A helical minibinder against a DNA-binding protein from Actinomycetes

A lone phenylalanine stood out among the alanines and charged side chains of a largely helical site on the target, a DNA-binding protein from Actinomycetes. Its partner was a minibinder of 74 residues. All structures and binding effects described here were computed, and none was measured in a laboratory.

Target sequence: MTERPWRPASVPPAAVDLLHVALWRSADLQPDDLLCALTLVPAAHAEVDQLEAGLLFTARAAGLTWAQMATAMGLRSPQACQQHHTRLAARQDRDT

Starting binder: SSFKKLVKIQLKKSKIRQKEFKKFNKKLRGIEAKKDALGDSEGGQAASLAAVQEALAEFFKILKKKYAKLVAQQ

Predicted complex (target, then binder):
């Protein structure tokens, strides 16, 4: 017999999943719980930035051009994509 | 509440990931710089991809181990 398929497998693996829970339950959460949920917002942004940085490096190593990557990401130009990649990678090196 | 406990666990995971990702990112920056210095040869491309994939595998291996240790301490 399979486990309950209606129970989401993602609870609680990622900050974004907890943010979804907080928003769905926002009417039932106390203000202190909402403040607690807000502390996850920077962590969720950091996780997405880390995933993006890793994918951009991998795409370049796999031979994708800046033009192909810019189109996929909806960026204005290959140069904008390259600049974005460089800035994002530098951000990952900074303390804080 | 159980919600607050889950948030605290996720913040701890985020700090572990950030520290390990910083190390991984520096390695990837080095791989890319070496590739850029060698030019657009087919051999340099293949070596760069292999190095990135090896670094990625190591990053996830370390992260999986540290997350398991964190969860066991809860």
């Amino acid at each position: 017999m399979t486990e309950r398929p209606w129970r989401p497998a993602s609870v609680p693996p990622a900050a974004v999943d907890l943010l979804h829970v907080a928003l769905w339950r926002s009417a039932d959460l106390q203000p202190d719980d909402l403040l607690c949920a807000l502390t996850l917002v920077p962590a969720a942004h950091a996780e997405v930035d880390q995933l993006e940085a890793g994918l951009l490096f991998t795409a370049r190593a796999a031979g994708l051009t800046w033009a192909q990557m810019a189109t996929a990401m909806g960026l204005r130009s290959p140069q904008a994509c390259q600049q974005h990649h460089t800035r994002l990678a530098a951000r990952q090196d900074r303390d804080t | 509440s159980s919600f607050k406990k889950l948030v605290k666990i996720q913040l701890k995971k985020s700090k572990i990931r950030q520290k390990e990702f910083k190390k991984f990112n520096k390695k990837l920056r080095g791989i890319e710089a070496k590739k850029d210095a060698l030019g657009d040869s087919e051999g340099g491309q293949a070596a760069s991809l292999a190095a990135v994939q090896e670094a990625l595998a190591e990053f996830f291996k370390i992260l999986k181990k540290k997350y398991a240790k964190l969860v066991a301490q809860q």

The binder's first helix ran from a nonpolar patch around target Leu18 and Leu40 to target Phe57 and Asp93, while its second helix passed target Ala61. Each variant carried replacements in the binder and was compared with the incumbent, the best design so far, initially the starting one.

Gln45Ser altered a second-helix residue that hydrogen-bonded to the backbone of target Ala61. The variant was neither a better nor a poorer predicted binder. Serine only grazed that alanine, suggesting that the bond was worth little.

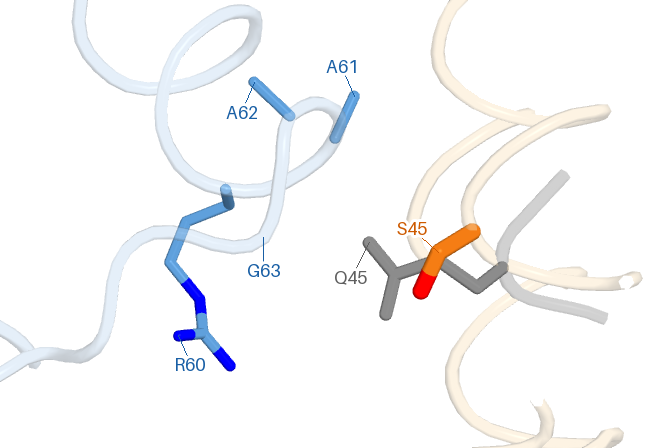
Gln45Ser near target Ala61 and Ala62, with the old side chain gray, the new one orange and target residues blue. In every panel, a dashed line is a polar contact in that particular model; the text follows the consensus of the predictions, so the two can differ.

Leu11Val + Arg29Gln + Val52Ile changed residues resting, respectively, on target Thr39 and Leu40; on Phe57, Ala89 and Asp93; and on Thr58 and Ala61. Predicted binding stayed level. Val11 and Ile52 made only glancing contact, while Gln29 stayed on Phe57 and exchanged arginine's salt bridge to Asp93 for a hydrogen bond, apparently an adequate substitute.

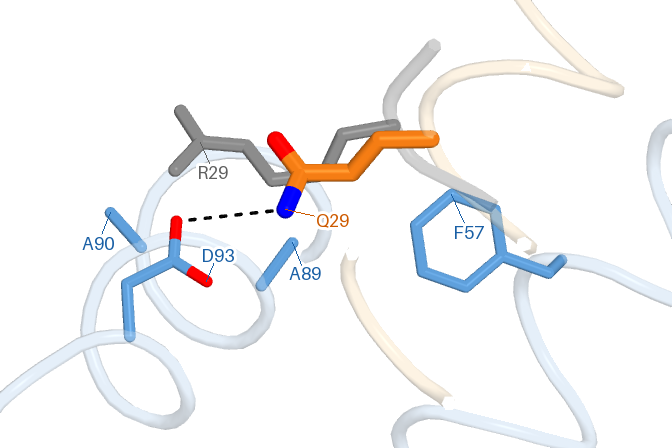
Arg29Gln beside target Phe57, Ala89 and Asp93.

Glu32Asp shortened a first-helix acid that lay against target Phe57 and hydrogen-bonded to target His85. The result was a comparable predicted binder. Aspartate kept Phe57 but left the histidine for a salt bridge with target Arg60, one polar partner perhaps compensating for the other.

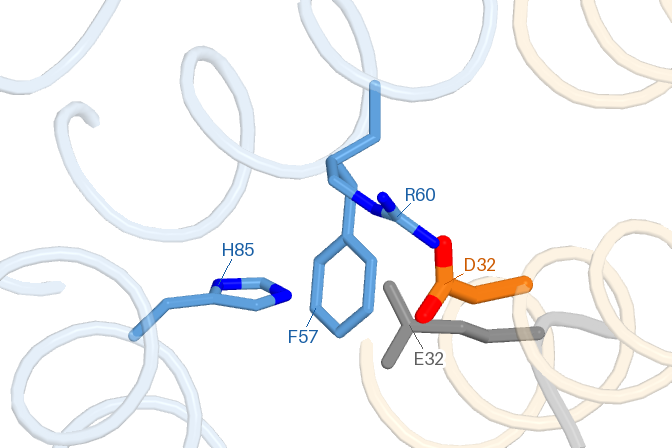
Glu32Asp among target Phe57, Arg60 and His85.

In Val7Gln + Lys13Trp + Lys26Tyr, the original residues had touched target Cys36 and Leu40, skimmed Pro12 and Pro13, and leaned on Asp93, respectively. This was a poorer predicted binder. Gln7 added a hydrogen bond to target Thr39 and Trp13 settled on Pro12, but Tyr26 scarcely reached Asp93. Binder Gln10 and Arg17 also lost packing on target Ala14 and Gln50, so the larger side chains may have disturbed their neighbors.

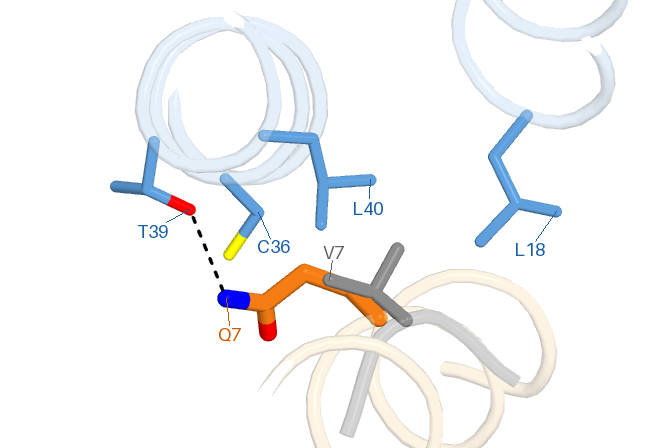
Val7Gln with target Leu18, Cys36, Thr39 and Leu40.

Glu32Thr returned to the glutamate at target Phe57 and His85 and gave a poorer predicted binder. Threonine hardly met the ring and found no polar partner. Since the similarly short aspartate had been tolerated, the missing carboxylate was a likelier cause than length alone.

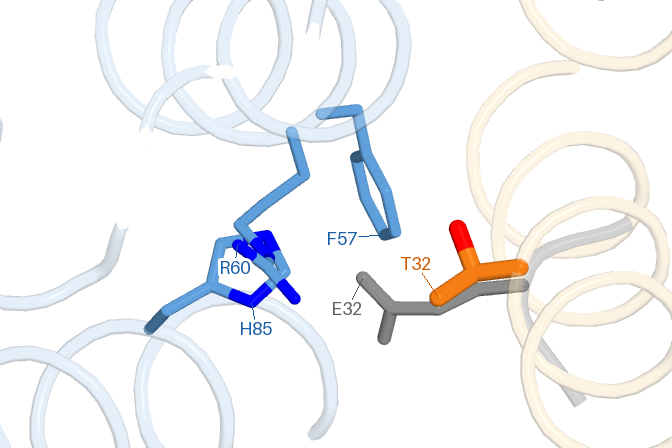
Glu32Thr with target Phe57, Arg60 and His85.

Lys26Arg replaced a lysine lying against target Asp93, with no appreciable effect on predicted binding. Arginine formed a salt bridge there, but binder Arg29 lost its packing on the same aspartate, so the two may simply have competed.

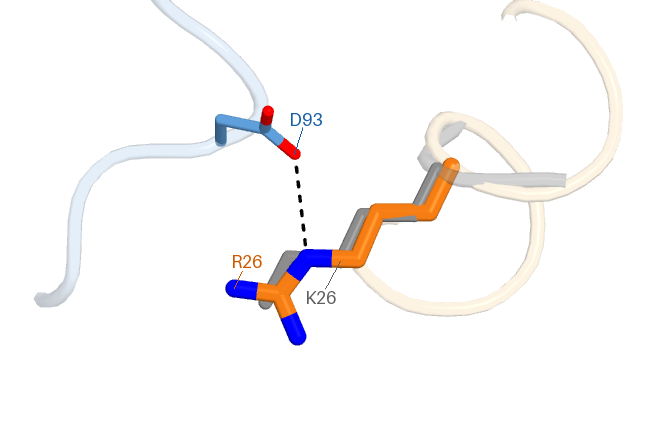
Lys26Arg beside target Asp93.

Lys13Asn + Lys22Arg + Glu32Trp involved the lysine skimming the target's prolines, another salt-bridged to target Asp95, and the glutamate at His85. A poorer predicted binder emerged, in a shifted pose. Asn13 bonded to the backbone of target Pro13, Arg22 kept the bridge, and Trp32 covered target Phe57 and Ala61. The His85 bond disappeared, as did that between binder Arg17 and target Gln50. Losing the acid at 32 was a plausible, though not isolated, cause.

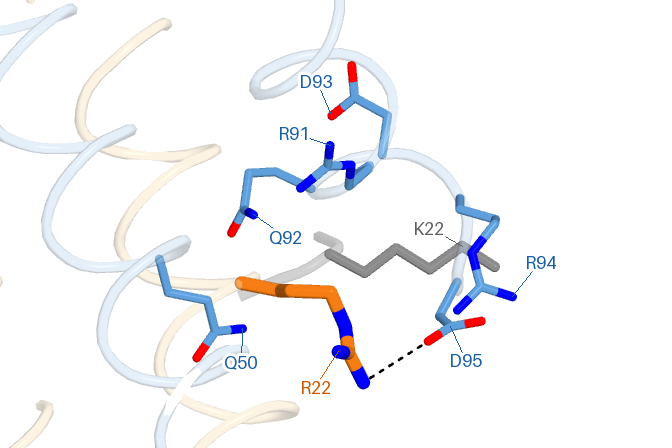
Lys22Arg near target Gln92, Asp93 and Asp95.

Lys13Asp reversed the charge of the residue skimming target Pro12 and Pro13. As a predicted binder, the variant roughly equaled the incumbent. Aspartate formed a salt bridge with target Arg7, but that arginine now lay close to binder Arg17, and repulsion may have canceled the gain.

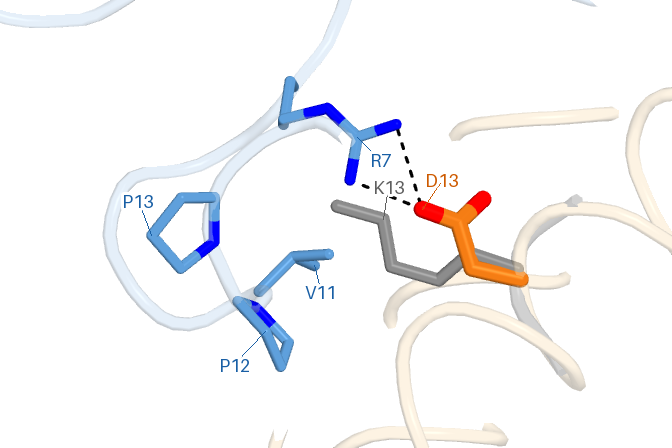
Lys13Asp with target Arg7, Pro12 and Pro13.

Gln45Arg exchanged the glutamine bonded to the backbone of target Ala61. Predicted binding hardly moved. Arginine merely brushed target Ala61 and Gly63, again suggesting a peripheral position.

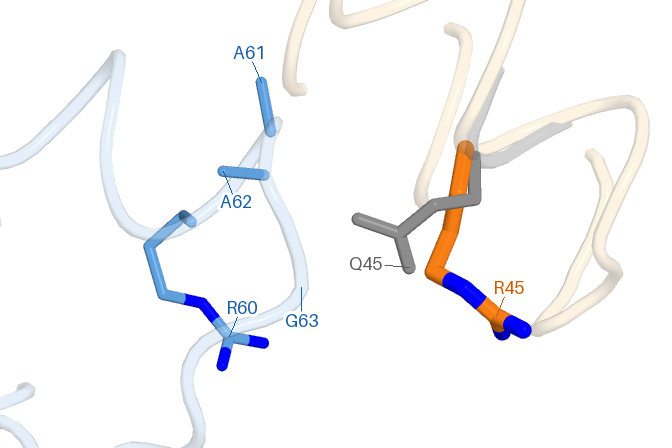
Gln45Arg near target Ala61 and Gly63.

Val7Ala + Gln18Lys + Gln45Arg combined that replacement with changes to the valine on target Cys36 and Leu40 and to a glutamine just reaching target Gln50 and Thr96. It was an equivalent predicted binder. Ala7 retained only Leu40, Lys18 rested on Thr96, and binder Ser1 bonded to target Asp33. Small gains may have balanced small losses.

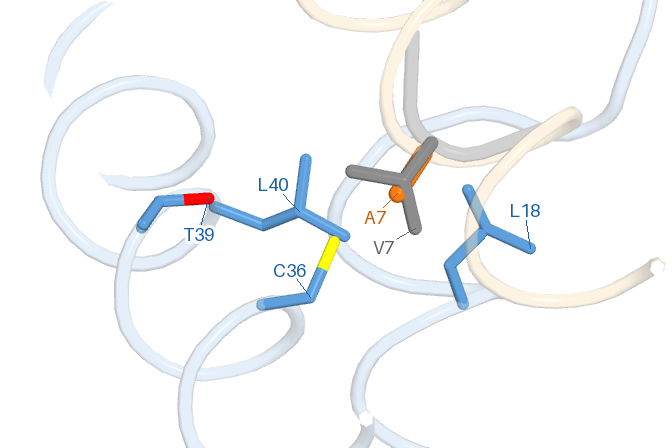
Val7Ala with target Cys36, Thr39 and Leu40.

Leu11Arg introduced a charge where leucine had lain on target Thr39 and Leu40. The prediction was essentially unchanged. Arginine still contacted Leu40, presumably through the hydrocarbon part of its side chain.

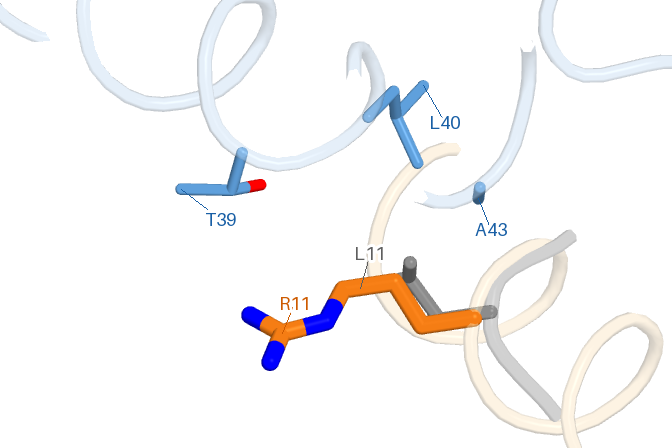
Leu11Arg with target Thr39, Leu40 and Ala43.

Lys13Ala trimmed the lysine skimming target Pro12 and Pro13. This made a better predicted binder, which became the incumbent. Alanine had no lasting target contact, although binder Tyr67 now lay on target Val11. The contacts did not fully explain the gain. Alanine favors helix formation and may have left the target's loop more room, whereas no variant with tryptophan, asparagine or aspartate here had helped.

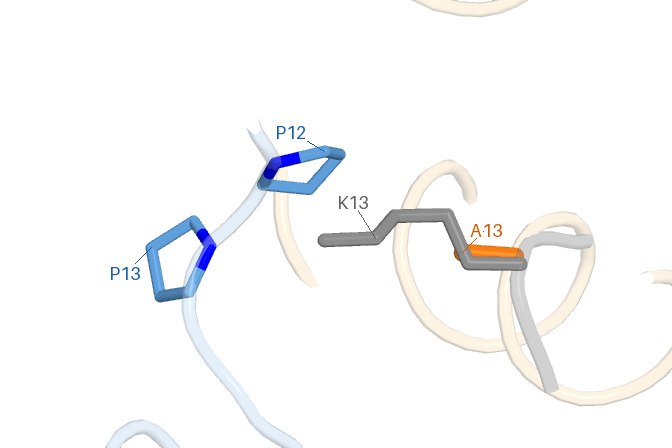
Lys13Ala beside target Pro12 and Pro13.

Asn25Leu, made on this new incumbent, replaced a first-helix residue that touched target Gln92 and hydrogen-bonded to Asp93 and the backbone of Ala89. The variant was a far poorer predicted binder. Leucine lay against target Phe57 and Gln92 but could make neither bond, and binder Arg29 took up the Ala89 backbone without rescuing it. The spot apparently suited a compact polar amide, whose loss extra nonpolar contact could not offset.

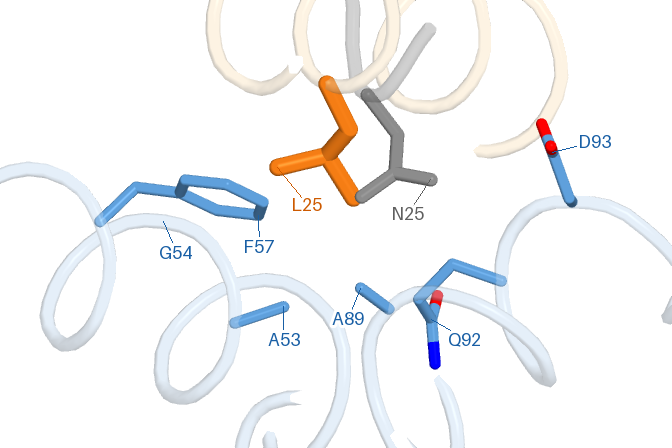
Asn25Leu among target Phe57, Ala89, Gln92 and Asp93.

Val52Glu changed the second-helix valine seated on target Thr58 and Ala61. It produced a much poorer predicted binder. Glutamate left that seat and lay against target Phe57 with no salt bridge. Isoleucine had been tolerated in combination despite little contact, so the likely cost was an unpaired charge partly shielded from water.

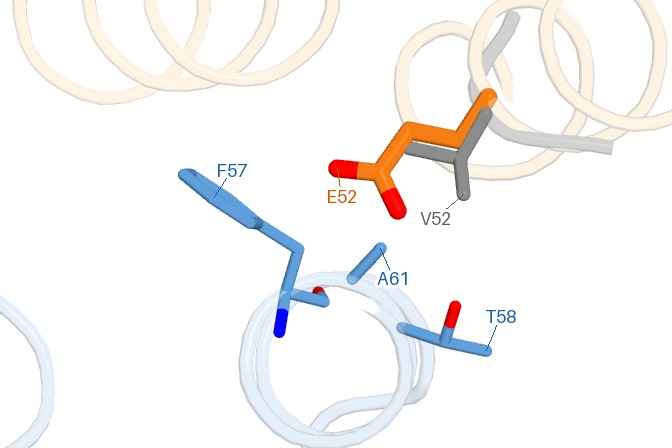
Val52Glu with target Phe57, Thr58 and Ala61.

Gln45Asn shortened the glutamine, which in this incumbent rested on target Gly63. The two designs were similar predicted binders. Asparagine made little contact, while binder Lys35 and Ser48 settled on target Ala61, and the position again seemed permissive.

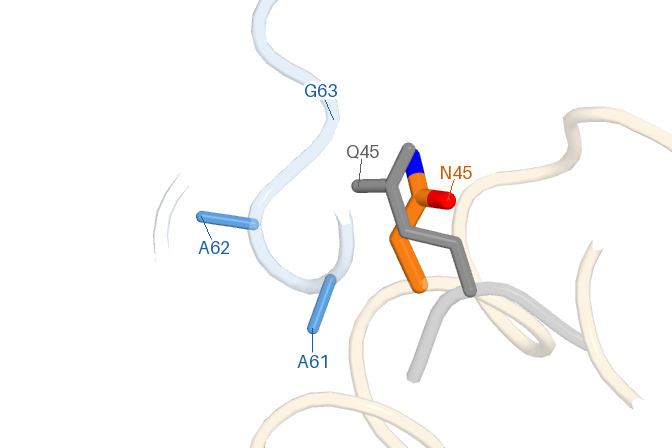
Gln45Asn near target Ala61 and Gly63.

Lys4Trp + Phe21Leu + Arg29Asn altered residues spread along the first helix. Lys4 had been salt-bridged to target Asp33, Phe21 had covered target Gln50, Ala53 and Gln92, and Arg29 had lain on Phe57 and paired with Asp93. The variant was a far poorer predicted binder and could not be placed reliably on the target. Removing charge pairs and an aromatic ring together may have been too much, but no single replacement could be blamed.

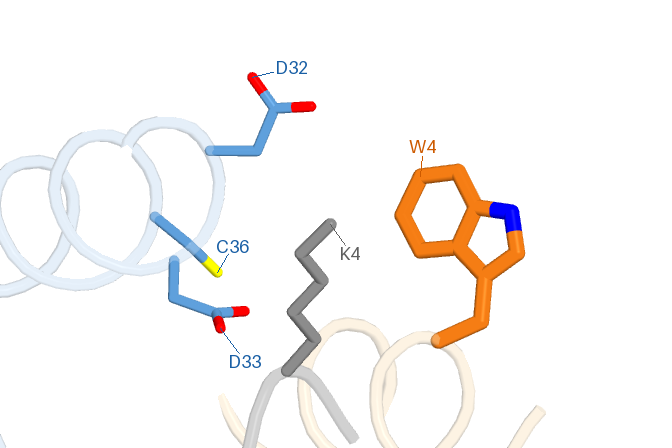
Lys4Trp near target Asp32, Asp33 and Cys36, with the variant laid onto the incumbent's pose.

Gln10Glu + Gln45Asn + Lys64Gln involved both helices. Gln10 had bonded to the backbone of target Pro13 and touched Ala14, Ala15, Leu18 and Leu40, while Gln45 lay on target Gly63 and Lys64 on target Pro8. A better predicted binder resulted, and all three replacements passed into the incumbent. Glu10 kept the packing, bonded to the Ala15 backbone and formed a salt bridge with target Arg7, despite lying near target Glu47. Gln64 stayed on Pro8 and bonded to the backbone of target Pro5. Since Gln45Asn alone had been neutral, the gain probably came from one or both of the others, which made the binder less positive near Arg7.

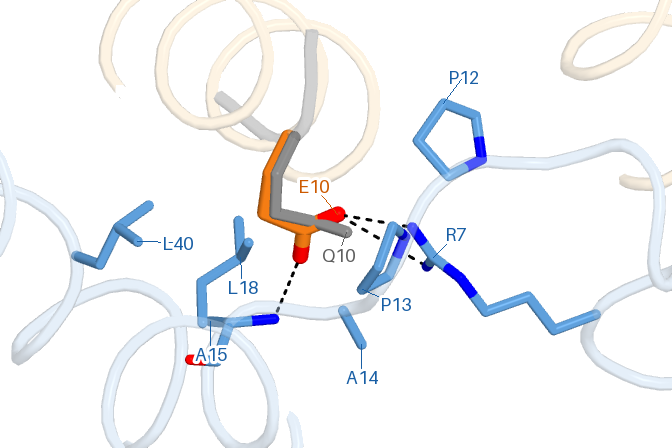
Gln10Glu with target Arg7, Ala14, Ala15, Leu18 and Leu40.

Arg29Leu replaced the arginine that lay on target Phe57 and paired with Asp93. It was about as good a predicted binder as the incumbent. Leucine kept the ring contact, while the salt bridge and binder Asn25's bond to Asp93 both vanished. These links thus seemed dispensable, and Asn25 probably mattered more for its fit and its bond to the target backbone.

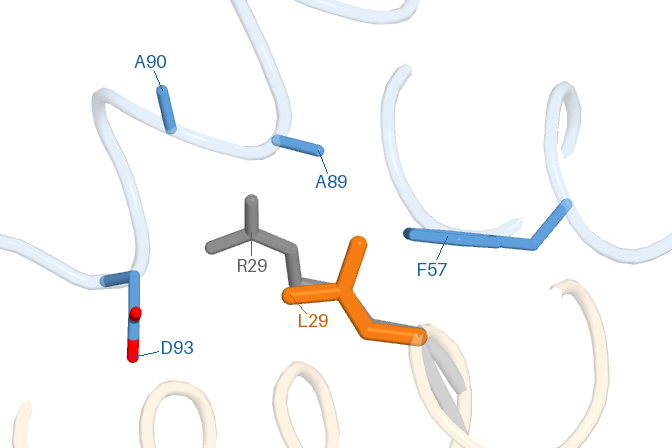
Arg29Leu with target Phe57 and Asp93.

Glu10Tyr + Arg29Lys + Glu32Leu changed the residues engaging target Arg7, Asp93 and His85, respectively. This was a much poorer predicted binder. Tyr10 lay on target Pro13, Ala14 and Leu18, Lys29 on Phe57, and Leu32 on Phe57 and Arg60, but none kept its predecessor's polar links. Given the tolerance of leucine at 29, losing the acids was the likelier cause.

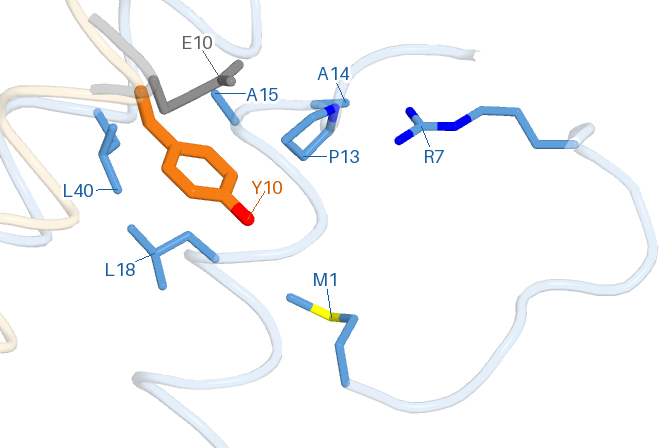
Glu10Tyr with target Arg7, Pro13, Ala14 and Leu18.

The best design overall carried Gln10Glu + Lys13Ala + Gln45Asn + Lys64Gln. It was a better predicted binder than the starting design, with a confidently modelled interface.

Final binder: SSFKKLVKIELKASKIRQKEFKKFNKKLRGIEAKKDALGDSEGGNAASLAAVQEALAEFFKILQKKYAKLVAQQ

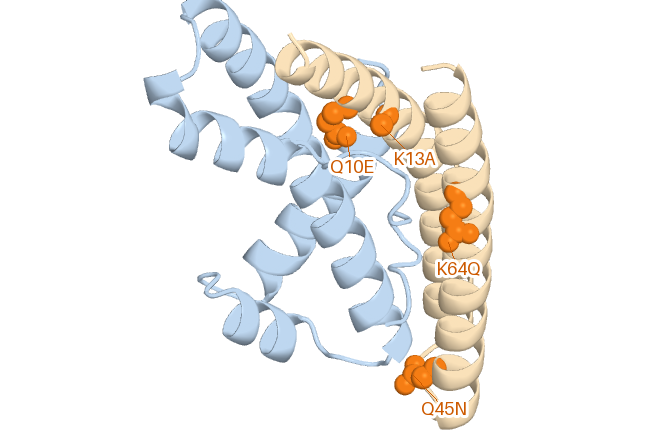
The final complex, with the target pale blue, the binder pale orange and the changed side chains as orange spheres.

The predictions favored a binder with well-placed polar groups around target Phe57: asparagine at binder position 25, bonded to the target's Ala89 backbone, and an acid at 32, reaching target His85 or Arg60. Position 52, beside target Thr58, suited valine or isoleucine. Along the target's N-terminal loop, they favored alanine at 13 and, as part of one combination, glutamate at 10 with glutamine at 64.

Binder Phe3, Leu6 and Val7 covered the patch around target Leu18 and Leu40, Lys4 faced its acidic edge, and Phe21 lay over target Ala53, although none was tested alone. Positions 11, 26, 29 and 45 allowed some latitude, and extra salt bridges did not reliably help. The predictions disfavored leucine at 25, an acid at 52 and loss of the carboxylate at 32, and every variant that introduced a large aromatic residue, always alongside other replacements, fared worse.